# Nanobody swaps against a bacterial lipoyl-binding domain

The surface covered by the starting binder was largely nonpolar, taking in the target's N-terminal stretch and a neighbouring proline-containing loop, with two lysines alongside. The target was a bacterial lipoyl-binding domain-containing protein, possibly just one domain of it, and the binder was a 112-residue nanobody. All structures and binding outcomes here were computed, and none came from an assay.

Target sequence: MSVTVLVKLPKLGLTMQEGELVDWLVSDGDTVEAGQPIYLLGTDKVEHEIDSPAAGTIRLIGEVETKYQVGDVLAKIAPA

Starting nanobody: EVQLVESGGGLVQAGGSLRLSCVASGIDIDDDILAWYRQPPGNERDWVATIFGGDTLYADSVKGRFTVSRDNAKNTLYLQMNSLEPEDTATYYCWDWQYQIWGQGTLVTVSS

Here is the predicted structure of the unmutated complex.
């Protein structure tokens, strides 16, 4: 099987421990490109677009309007 | 302080080679998704290569000519660029996806 890239909640600041998955910008099973915005991350009343780290087929795991910790897996990408 | 610092850029003739380095400080790059991007003059930033774990991915335009690697002991990401073409002229940036940080960039100019 091809290798899977884990899309985690990133650490946007030195003290960040958690963030909210506000919305997905793509659908489960979509083909995505590296650098393509894939979800909105909410922190301290600011939303950040998070880009895909790789090209491939994305599988969504995280639920919108749910808080996650830095490092939690929100999606998986199967590279092409 | 978390930083990525690229080096190794310069002027090189077509057909030549360069090795770019990206030294990380303030973080451990082990297990991070790391990438090289490039921005040609007057153009948008393009993806070049990604390394994650023991695996690598390349843009079609560089496959077979460029090799991305990392040395976890030196906390350094590398890009070996061979068979350089004028179209490879760009500012090259390293990117750590986990921390969402970019380096400052290193300019590569490929002349005929």
């Amino acid at each position: 099987m091809s290798v899977t890239v884990l899309v985690k909640l990133p650490k946007l600041g030195l003290t960040m421990q958690e963030g909210e998955l506000v919305d997905w910008l793509v659908s489960d099973g979509d083909t995505v490109e590296a650098g393509q915005p894939i979800y909105l991350l909410g922190t301290d009343k600011v939303e950040h677009e998070i880009d895909s780290p790789a090209a491939g087929t994305i599988r969504l795991i995280g639920e919108v309007e749910t808080k996650y910790q830095v490092g939690d897996v929100l999606a998986k990408i199967a590279p092409a | 302080e978390v930083q990525l610092v690229e080096s190794g850029g310069g002027l090189v003739q077509a057909g030549g080679s360069l090795r770019l380095s990206c030294v990380a400080s303030g973080i451990d790059i082990d297990d991070d998704i790391l990438a090289w991007y490039r921005q040609p003059p007057g153009n948008e930033r393009d993806w070049v290569a990604t390394i994650f774990g023991g695996d690598t991915l390349y843009a079609d335009s560089v496959k077979g000519r460029f090799t991305v690697s990392r040395d976890n002991a030196k906390n350094t990401l590398y890009l070996q660029m061979n068979s350089l073409e004028p179209e490879d002229t760009a500012t090259y940036y390293c990117w750590d996806w986990q921390y969402q940080i970019w380096g400052q960039g290193t300019l590569v100019t490929v002349s005929s």

Residues are numbered sequentially along each chain, not by an antibody scheme. Swaps were always in the nanobody, and each round was compared with the parent sequence, meaning the best design up to that point.

## 1. Phe52 to Gln, Leu57 to Gln

In CDR2, Phe52 lay against target Val3 and Val5, and Leu57 against target Pro79. With both swapped to Gln, computed binding went down sharply. No reliable complex emerged. Losing two nonpolar contacts together may have been too much for this parent sequence.

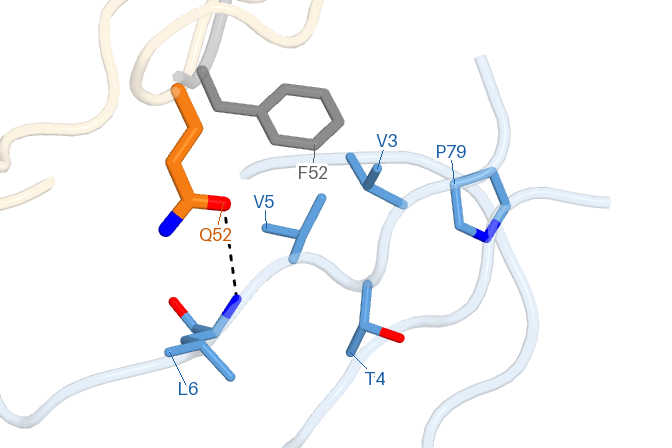
Phe52 to Gln near target Val3, Val5, Leu6 and Pro79, with the old side chain gray, the new one orange and the target blue. These views use one predicted model apiece and draw its polar contacts as dashes; the text goes by what most predictions agree on, which may be fewer bonds.

## 2. Phe52 to Leu, Trp97 to Tyr, Gln100 to Ile

Phe52 covered the two target valines. In CDR3, Trp97 touched target Val7, Lys8, Ile50 and Pro53 and hydrogen-bonded to the Asp51 backbone, while Gln100 met target Pro10 and Leu12. The predicted effect of swapping all three was strongly negative, and the binder's placement became uncertain. Trp97 had the most contacts to lose, making it a plausible but unproven cause.

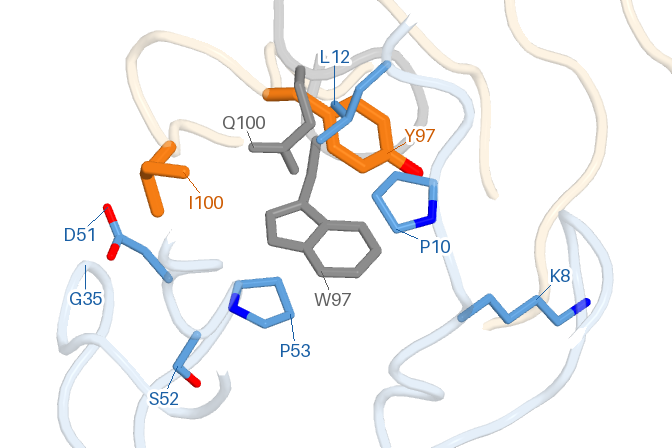
Trp97 to Tyr and Gln100 to Ile, with target Lys8, Pro10, Leu12, Asp51 and Pro53.

## 3. Thr50 to Tyr, Phe52 to Tyr

Thr50 in CDR2 only grazed target Pro53, while Phe52 rested on target Val3 and Val5. Tyrosines at both positions sent computed binding far down. The complex could not be modelled with confidence, so crowding by the much larger residue at 50 remained a guess.

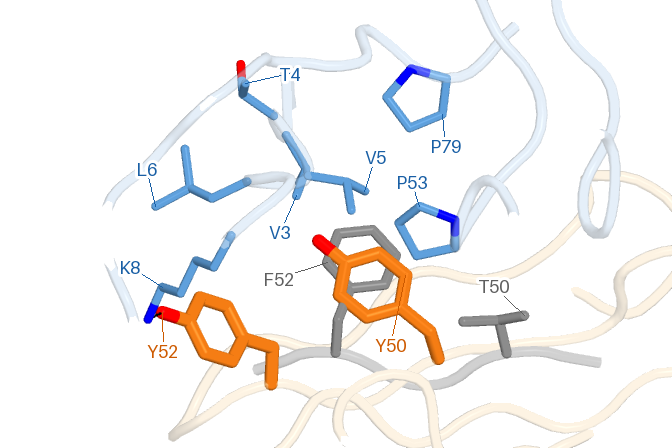
Phe52 to Tyr and Thr50 to Tyr, near target Val3, Val5 and Pro53.

## 4. Thr50 to Arg, Tyr99 to Leu

Thr50 brushed target Pro53, and Tyr99 in CDR3 leaned on target Lys11. The pair of swaps had a large negative predicted effect and left no dependable binding geometry. A long, charged arginine may have fitted poorly beside the proline.

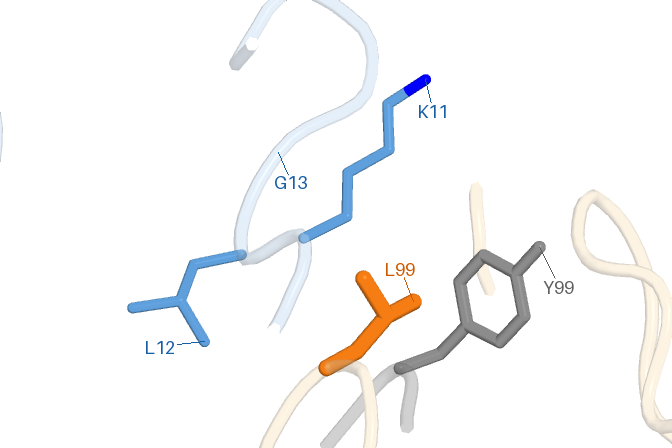
Tyr99 to Leu beside target Lys11, Leu12 and Gly13.

## 5. Ile33 to Leu, Phe52 to Arg

Ile33 in CDR1 contacted target Pro53, and Phe52 sat on the target's valine pair. Computed binding fell steeply. The nanobody found no well-defined position, perhaps because the valines offered arginine's charge no partner.

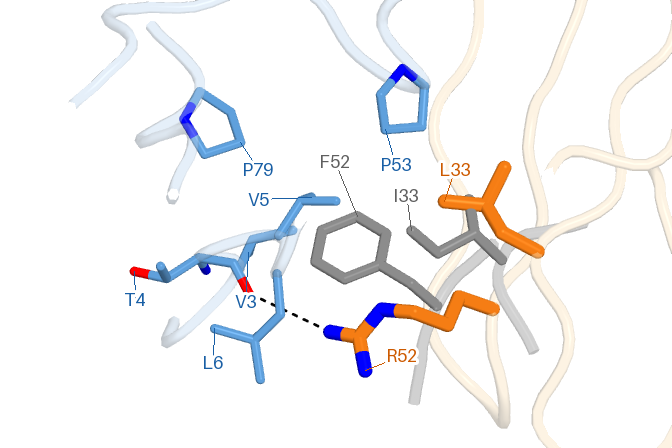
Phe52 to Arg and Ile33 to Leu, with target Val3, Val5 and Pro53.

## 6. Phe52 to Trp, Asp55 to Lys

Phe52 and its CDR2 neighbour Asp55 both touched target Val3, with Phe52 also reaching Val5. The swaps enlarged one and reversed the charge of the other. Their predicted effect was heavily negative. Without a trustworthy model of the complex, bulk and charge could not be separated as causes.

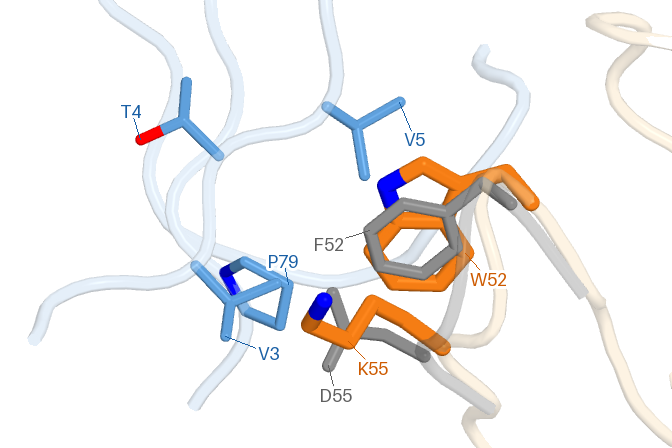
Phe52 to Trp and Asp55 to Lys, near target Val3, Thr4, Val5 and Pro79.

## 7. Thr50 to Ser, Tyr99 to Lys

Thr50 lay at the edge of target Pro53, and Tyr99 against target Lys11. Here computed binding dropped a long way, and the docking was unresolved. Serine removed just a methyl group, so repulsion between the new lysine and the target's was the more obvious suspect, though it was not tested alone.

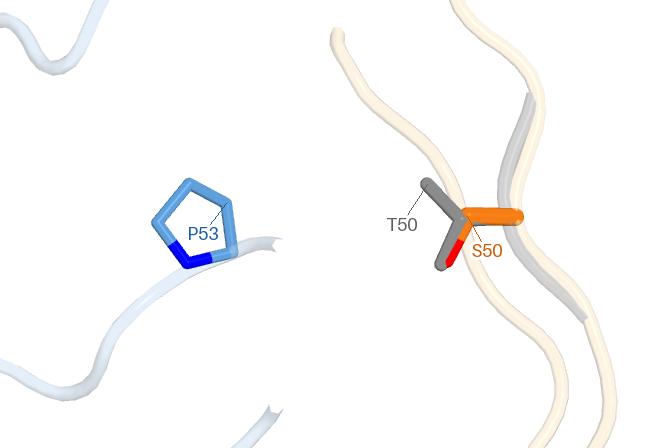
Thr50 to Ser beside target Pro53, with the variant laid onto the earlier design's pose.

## 8. Asp55 to Tyr, Tyr99 to Phe, Gln100 to Arg

Asp55 met target Val3, Tyr99 met target Lys11, and Gln100 met target Pro10 and Leu12. Together the swaps had a strongly negative predicted effect. No convincing arrangement of the chains was found. Arg100 may have brought unwelcome positive charge near the target's lysines, but no swap could be singled out.

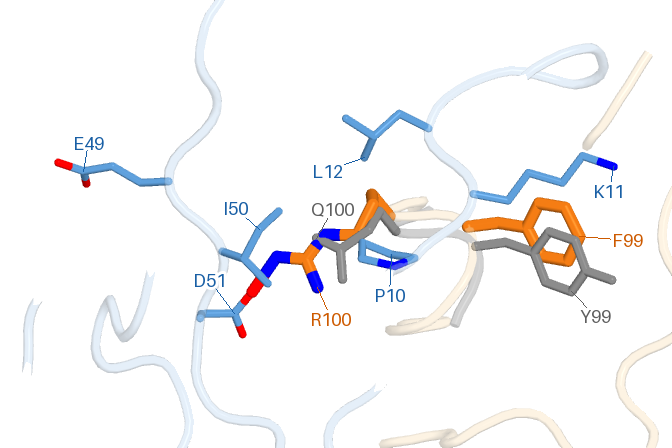
Gln100 to Arg and Tyr99 to Phe, with target Pro10, Lys11, Leu12 and Asp51.

## 9. Ile33 to Thr, Phe52 to Gln, Gln98 to Asp

Ile33 rested on target Pro53, and Phe52 on target Val3 and Val5. Gln98 in CDR3 shared a backbone-to-backbone hydrogen bond with target Lys11. Computed binding went up by a large margin, and this design became the parent sequence.

Asp98 kept the backbone bond and added a salt bridge to target Lys8. Gln52 lay along target Val5 and Leu6 and hydrogen-bonded to the Leu6 backbone, as suits an amide beside an exposed strand. Thr33 only skimmed target Lys8 and Pro53, while the unchanged Thr50 gained a hydrogen bond to the Pro53 backbone. These polar links probably helped fix the binder in place. Gln52 had also been in round 1, so its value seemed to depend on the accompanying residues.

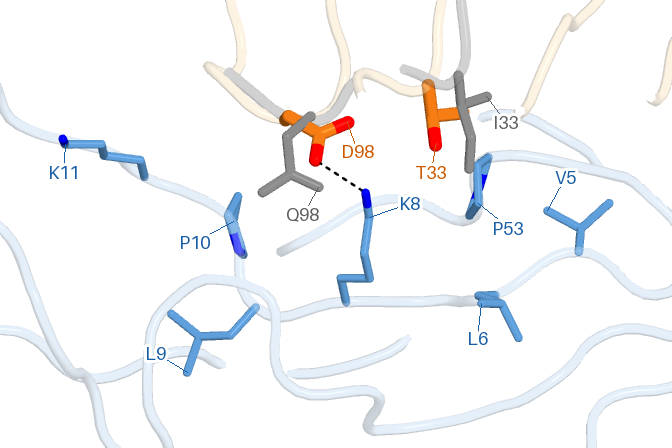
Gln98 to Asp and Ile33 to Thr, with target Lys8, Pro10, Lys11 and Pro53.

## 10. Asp55 to Asn, Tyr99 to Asn

Asp55 touched target Val3, and Tyr99 lay on target Lys11. The predicted effect of two asparagines was positive, and both were carried forward. Asn55 still touched Val3, while Asn99 hardly reached Lys11. The contacts did not explain the gain, although removing a charge beside a valine may have helped.

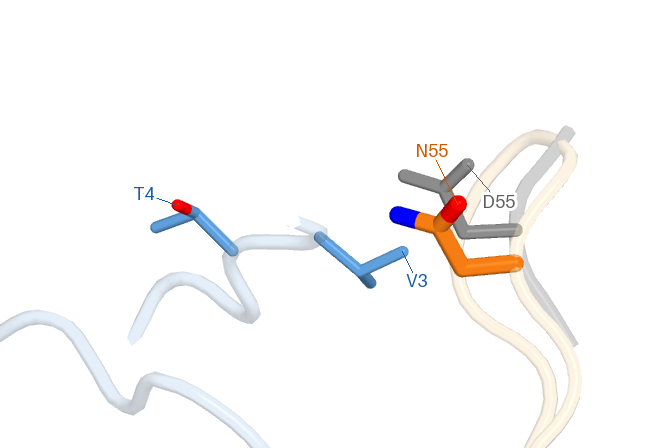
Asp55 to Asn beside target Val3 and Thr4.

## 11. Asp31 to Ile, Leu57 to Met

Asp31 in CDR1 made marginal contact with target Lys8, and Leu57 sat against target Pro79. Computed binding went down, so neither swap was kept. Met57 spread over target Val5, Ala54 and Pro79, and Ile31 stayed marginal. The extra contacts did not account for the decline, which may have reflected a lost attraction between Asp31 and the lysine.

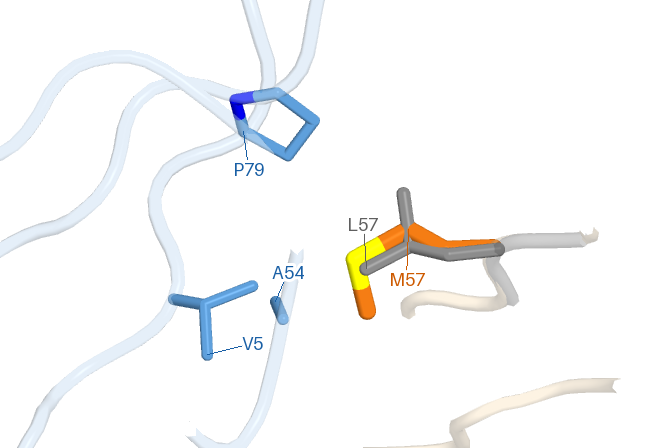
Leu57 to Met among target Val5, Ala54 and Pro79.

## 12. Leu57 to Gly, Asn99 to Ser

Leu57 covered target Pro79, whereas Asn99 just brushed target Lys11. The predicted effect was large and negative. Ser99 remained peripheral, but Gly57 had no lasting contact with the target. Removing the side chain at 57, which may also have loosened CDR2, was the likelier cause.

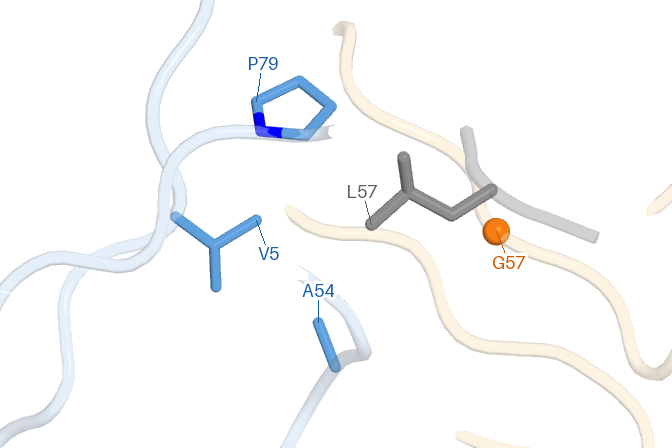
Leu57 to Gly, with target Val5, Ala54 and Pro79.

## 13. Asn55 to Tyr, Leu57 to Gln

Asn55 contacted target Val3, and Leu57 target Pro79. With these swaps computed binding went up, giving a new parent sequence.

The Tyr55 ring spanned target Val3, Val5 and Pro79. Gln57 lay against target Ala54 and Ala55 and hydrogen-bonded to the Ala55 backbone. The two appeared complementary, with tyrosine taking over the nonpolar patch while glutamine bonded to the loop beside it. Each had appeared in a much poorer design, in rounds 8 and 1 respectively, so neither guaranteed a gain.

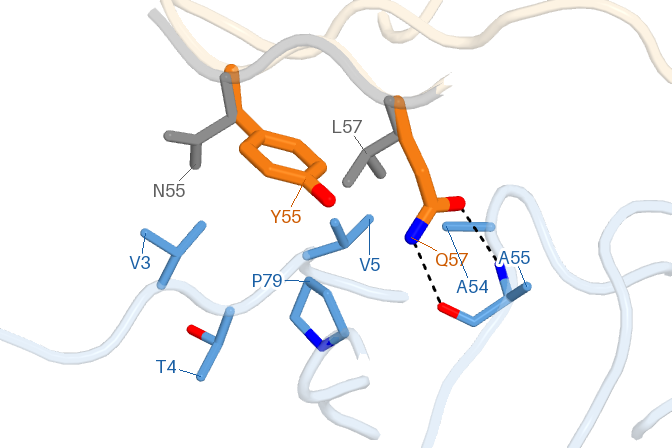
Leu57 to Gln and Asn55 to Tyr, with target Val3, Val5, Ala54, Ala55 and Pro79.

## 14. Thr50 to Asn, Tyr55 to Glu

Thr50 hydrogen-bonded to the backbone of target Pro53, and Tyr55 covered target Val3, Val5 and Pro79. Computed binding went down markedly. Asn50 preserved the bond, but Glu55 reached only Val3 and Pro79. The binder's Gln52 also lost its packing against target Leu6, while Thr33 settled onto Pro53. A carboxylate was probably a poor substitute for a ring on this greasy patch.

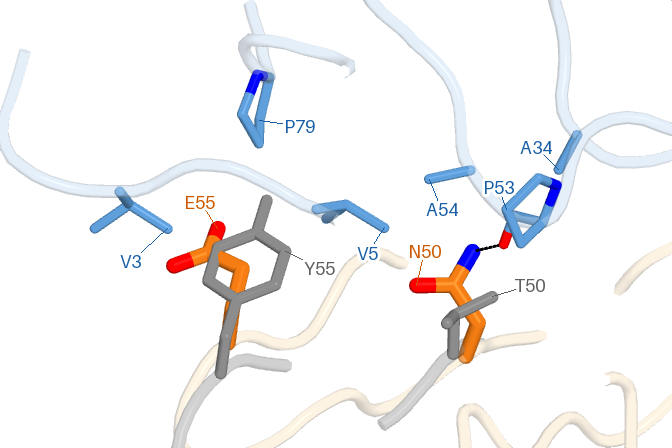
Tyr55 to Glu and Thr50 to Asn, with target Val3, Val5, Pro53 and Pro79.

## 15. Gln52 to Ile, Trp97 to Leu

Gln52 lay along target Val5 and Leu6, bonding to the Leu6 backbone. Trp97 touched target Val7, Lys8, Pro10, Ile50 and Pro53 and bonded to the Asp51 backbone. The predicted effect was severely negative, with no credible complex. Neither new side chain could form a hydrogen bond, so two anchors were probably lost at once.

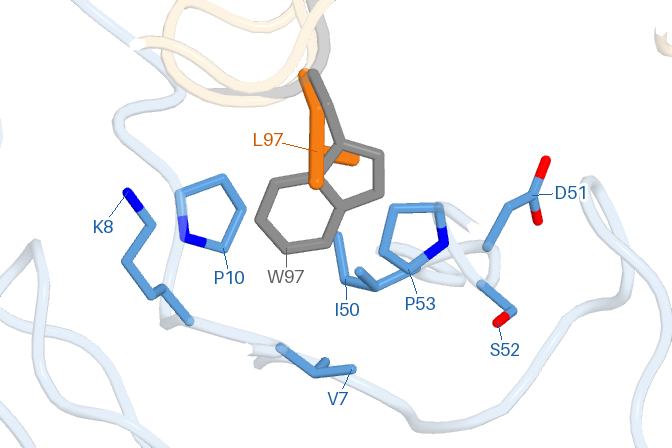
Trp97 to Leu near target Val7, Lys8, Ile50, Asp51 and Pro53, with the variant laid onto the earlier design's pose.

## 16. Gln52 to Phe, Tyr55 to Asn

Gln52 held target Val5 and Leu6, and Tyr55 the patch around target Val3, Val5 and Pro79. Restoring earlier residues at both positions took computed binding far down. Phe52 returned to Val3 and Val5 without the Leu6 hydrogen bond, and Asn55 touched only Val3. A ring at 52 apparently could not make up for the lost bond and the uncovered Pro79.

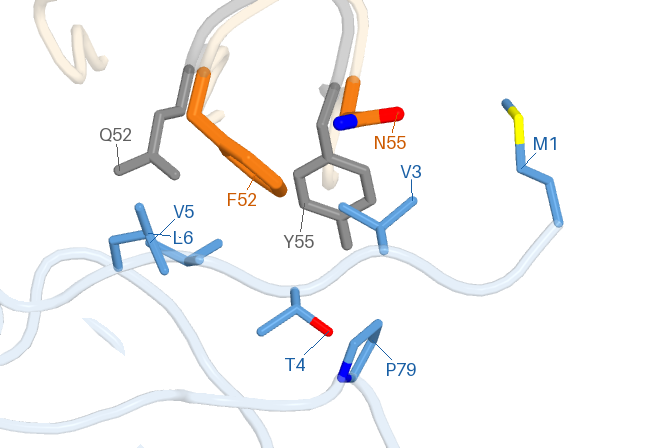
Gln52 to Phe and Tyr55 to Asn, with target Val3, Val5, Leu6 and Pro79.

## 17. Gln52 to Ile, Tyr55 to Met, Gln57 to Trp

Gln52 and Gln57 bonded to the backbones of target Leu6 and Ala55, with Tyr55 over the target's valines and Pro79. Making all three hydrophobic had a large negative predicted effect. Ile52 touched target Val5, Met55 touched Val3, and Trp57 touched Val3 and Pro79. Both glutamine bonds vanished, as did the one from Thr50 to target Pro53. Nonpolar cover alone seemed insufficient for CDR2.

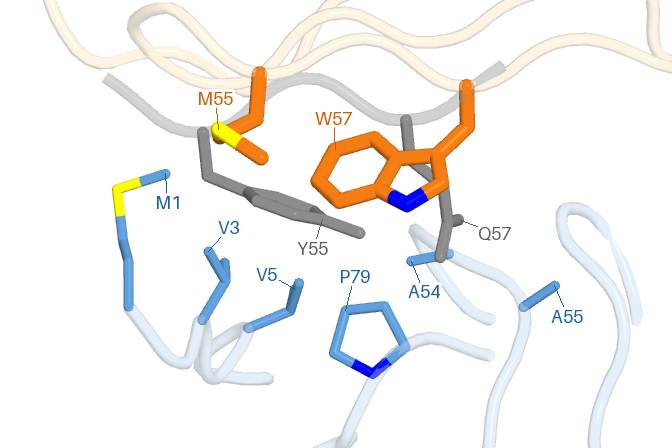
Gln57 to Trp and Tyr55 to Met, with target Val3, Val5, Ala54, Ala55 and Pro79.

## 18. Tyr55 to Asn, Trp97 to Phe, Asp98 to Ala

Tyr55 covered the target's Val3 patch, Trp97 reached from target Val7 to Pro53, and Asp98 paired with target Lys8. Computed binding went down greatly.

Asn55 kept only Val3. Phe97 retained target Lys8, Ile50 and Pro53 but lost Val7, Pro10 and the Asp51 bond, having no ring NH to donate. Ala98 kept the backbone bond to target Lys11 without the salt bridge. The binder's Gln57 also lost its packing on target Ala55. New contacts from the binder's Thr33 and Trp95 to Pro53 apparently did not offset these losses.

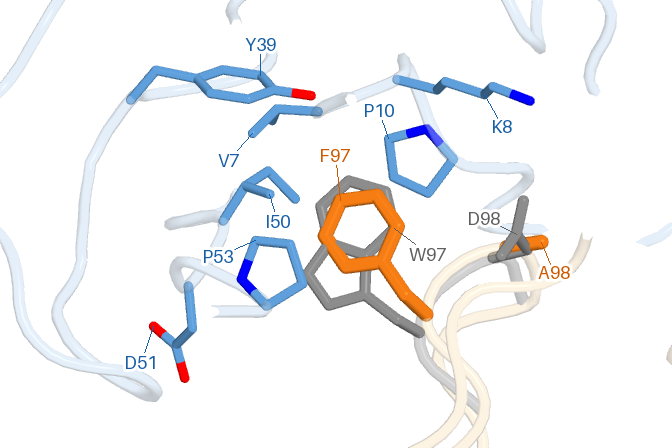
Trp97 to Phe and Asp98 to Ala, with target Val7, Lys8, Pro10, Ile50, Asp51 and Pro53.

## The best design

The design from round 13 was the best overall, with computed binding far above the start and a confidently modelled interface. It carried Thr33, Gln52, Tyr55, Gln57, Asp98 and Asn99.

Final nanobody: EVQLVESGGGLVQAGGSLRLSCVASGIDIDDDTLAWYRQPPGNERDWVATIQGGYTQYADSVKGRFTVSRDNAKNTLYLQMNSLEPEDTATYYCWDWDNQIWGQGTLVTVSS

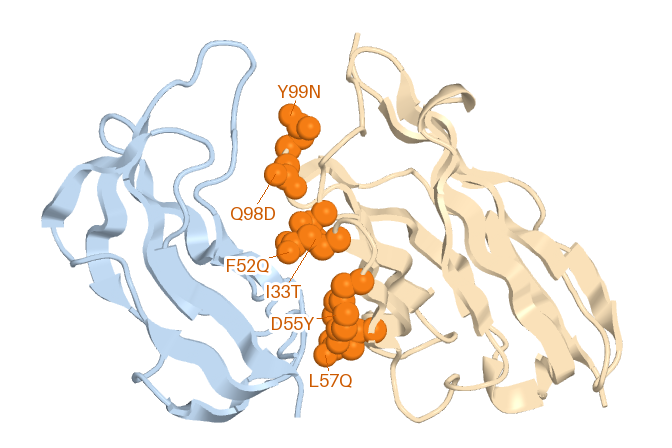
The whole final complex, with the target pale blue, the binder pale orange and the side chains that differ from the start as orange spheres.

## What the predictions favored

The predictions favored aromatic cover of the target's nonpolar patches, combined with hydrogen bonds to its exposed backbone. Because swaps always came in groups, each single-position preference was an inference.

In CDR3, the preferred residues were tryptophan at 97, contacting target Val7, Lys8, Pro10, Ile50 and Pro53 while bonding to Asp51, and an acid at 98 to pair with target Lys8. Gln100 added contact with target Pro10 and Leu12, and position 99 did not need a ring.

In CDR2, they favored threonine at 50 and glutamines at 52 and 57, bonding to the backbones of target Pro53, Leu6 and Ala55 respectively. Tyrosine at 55 covered target Val3, Val5 and Pro79. Framework Trp47 rested on target Ala34 throughout the step from first to final design and was never swapped.

The changes to avoid were shrinking Trp97, stripping the side chain from 57, trading the two glutamines for hydrophobic residues, placing charge on the valine patch and adding positive charge near the target's lysines. Both glutamines had been predicted to do badly as a pair in the starting nanobody, so the results supported the full combination rather than any one swap.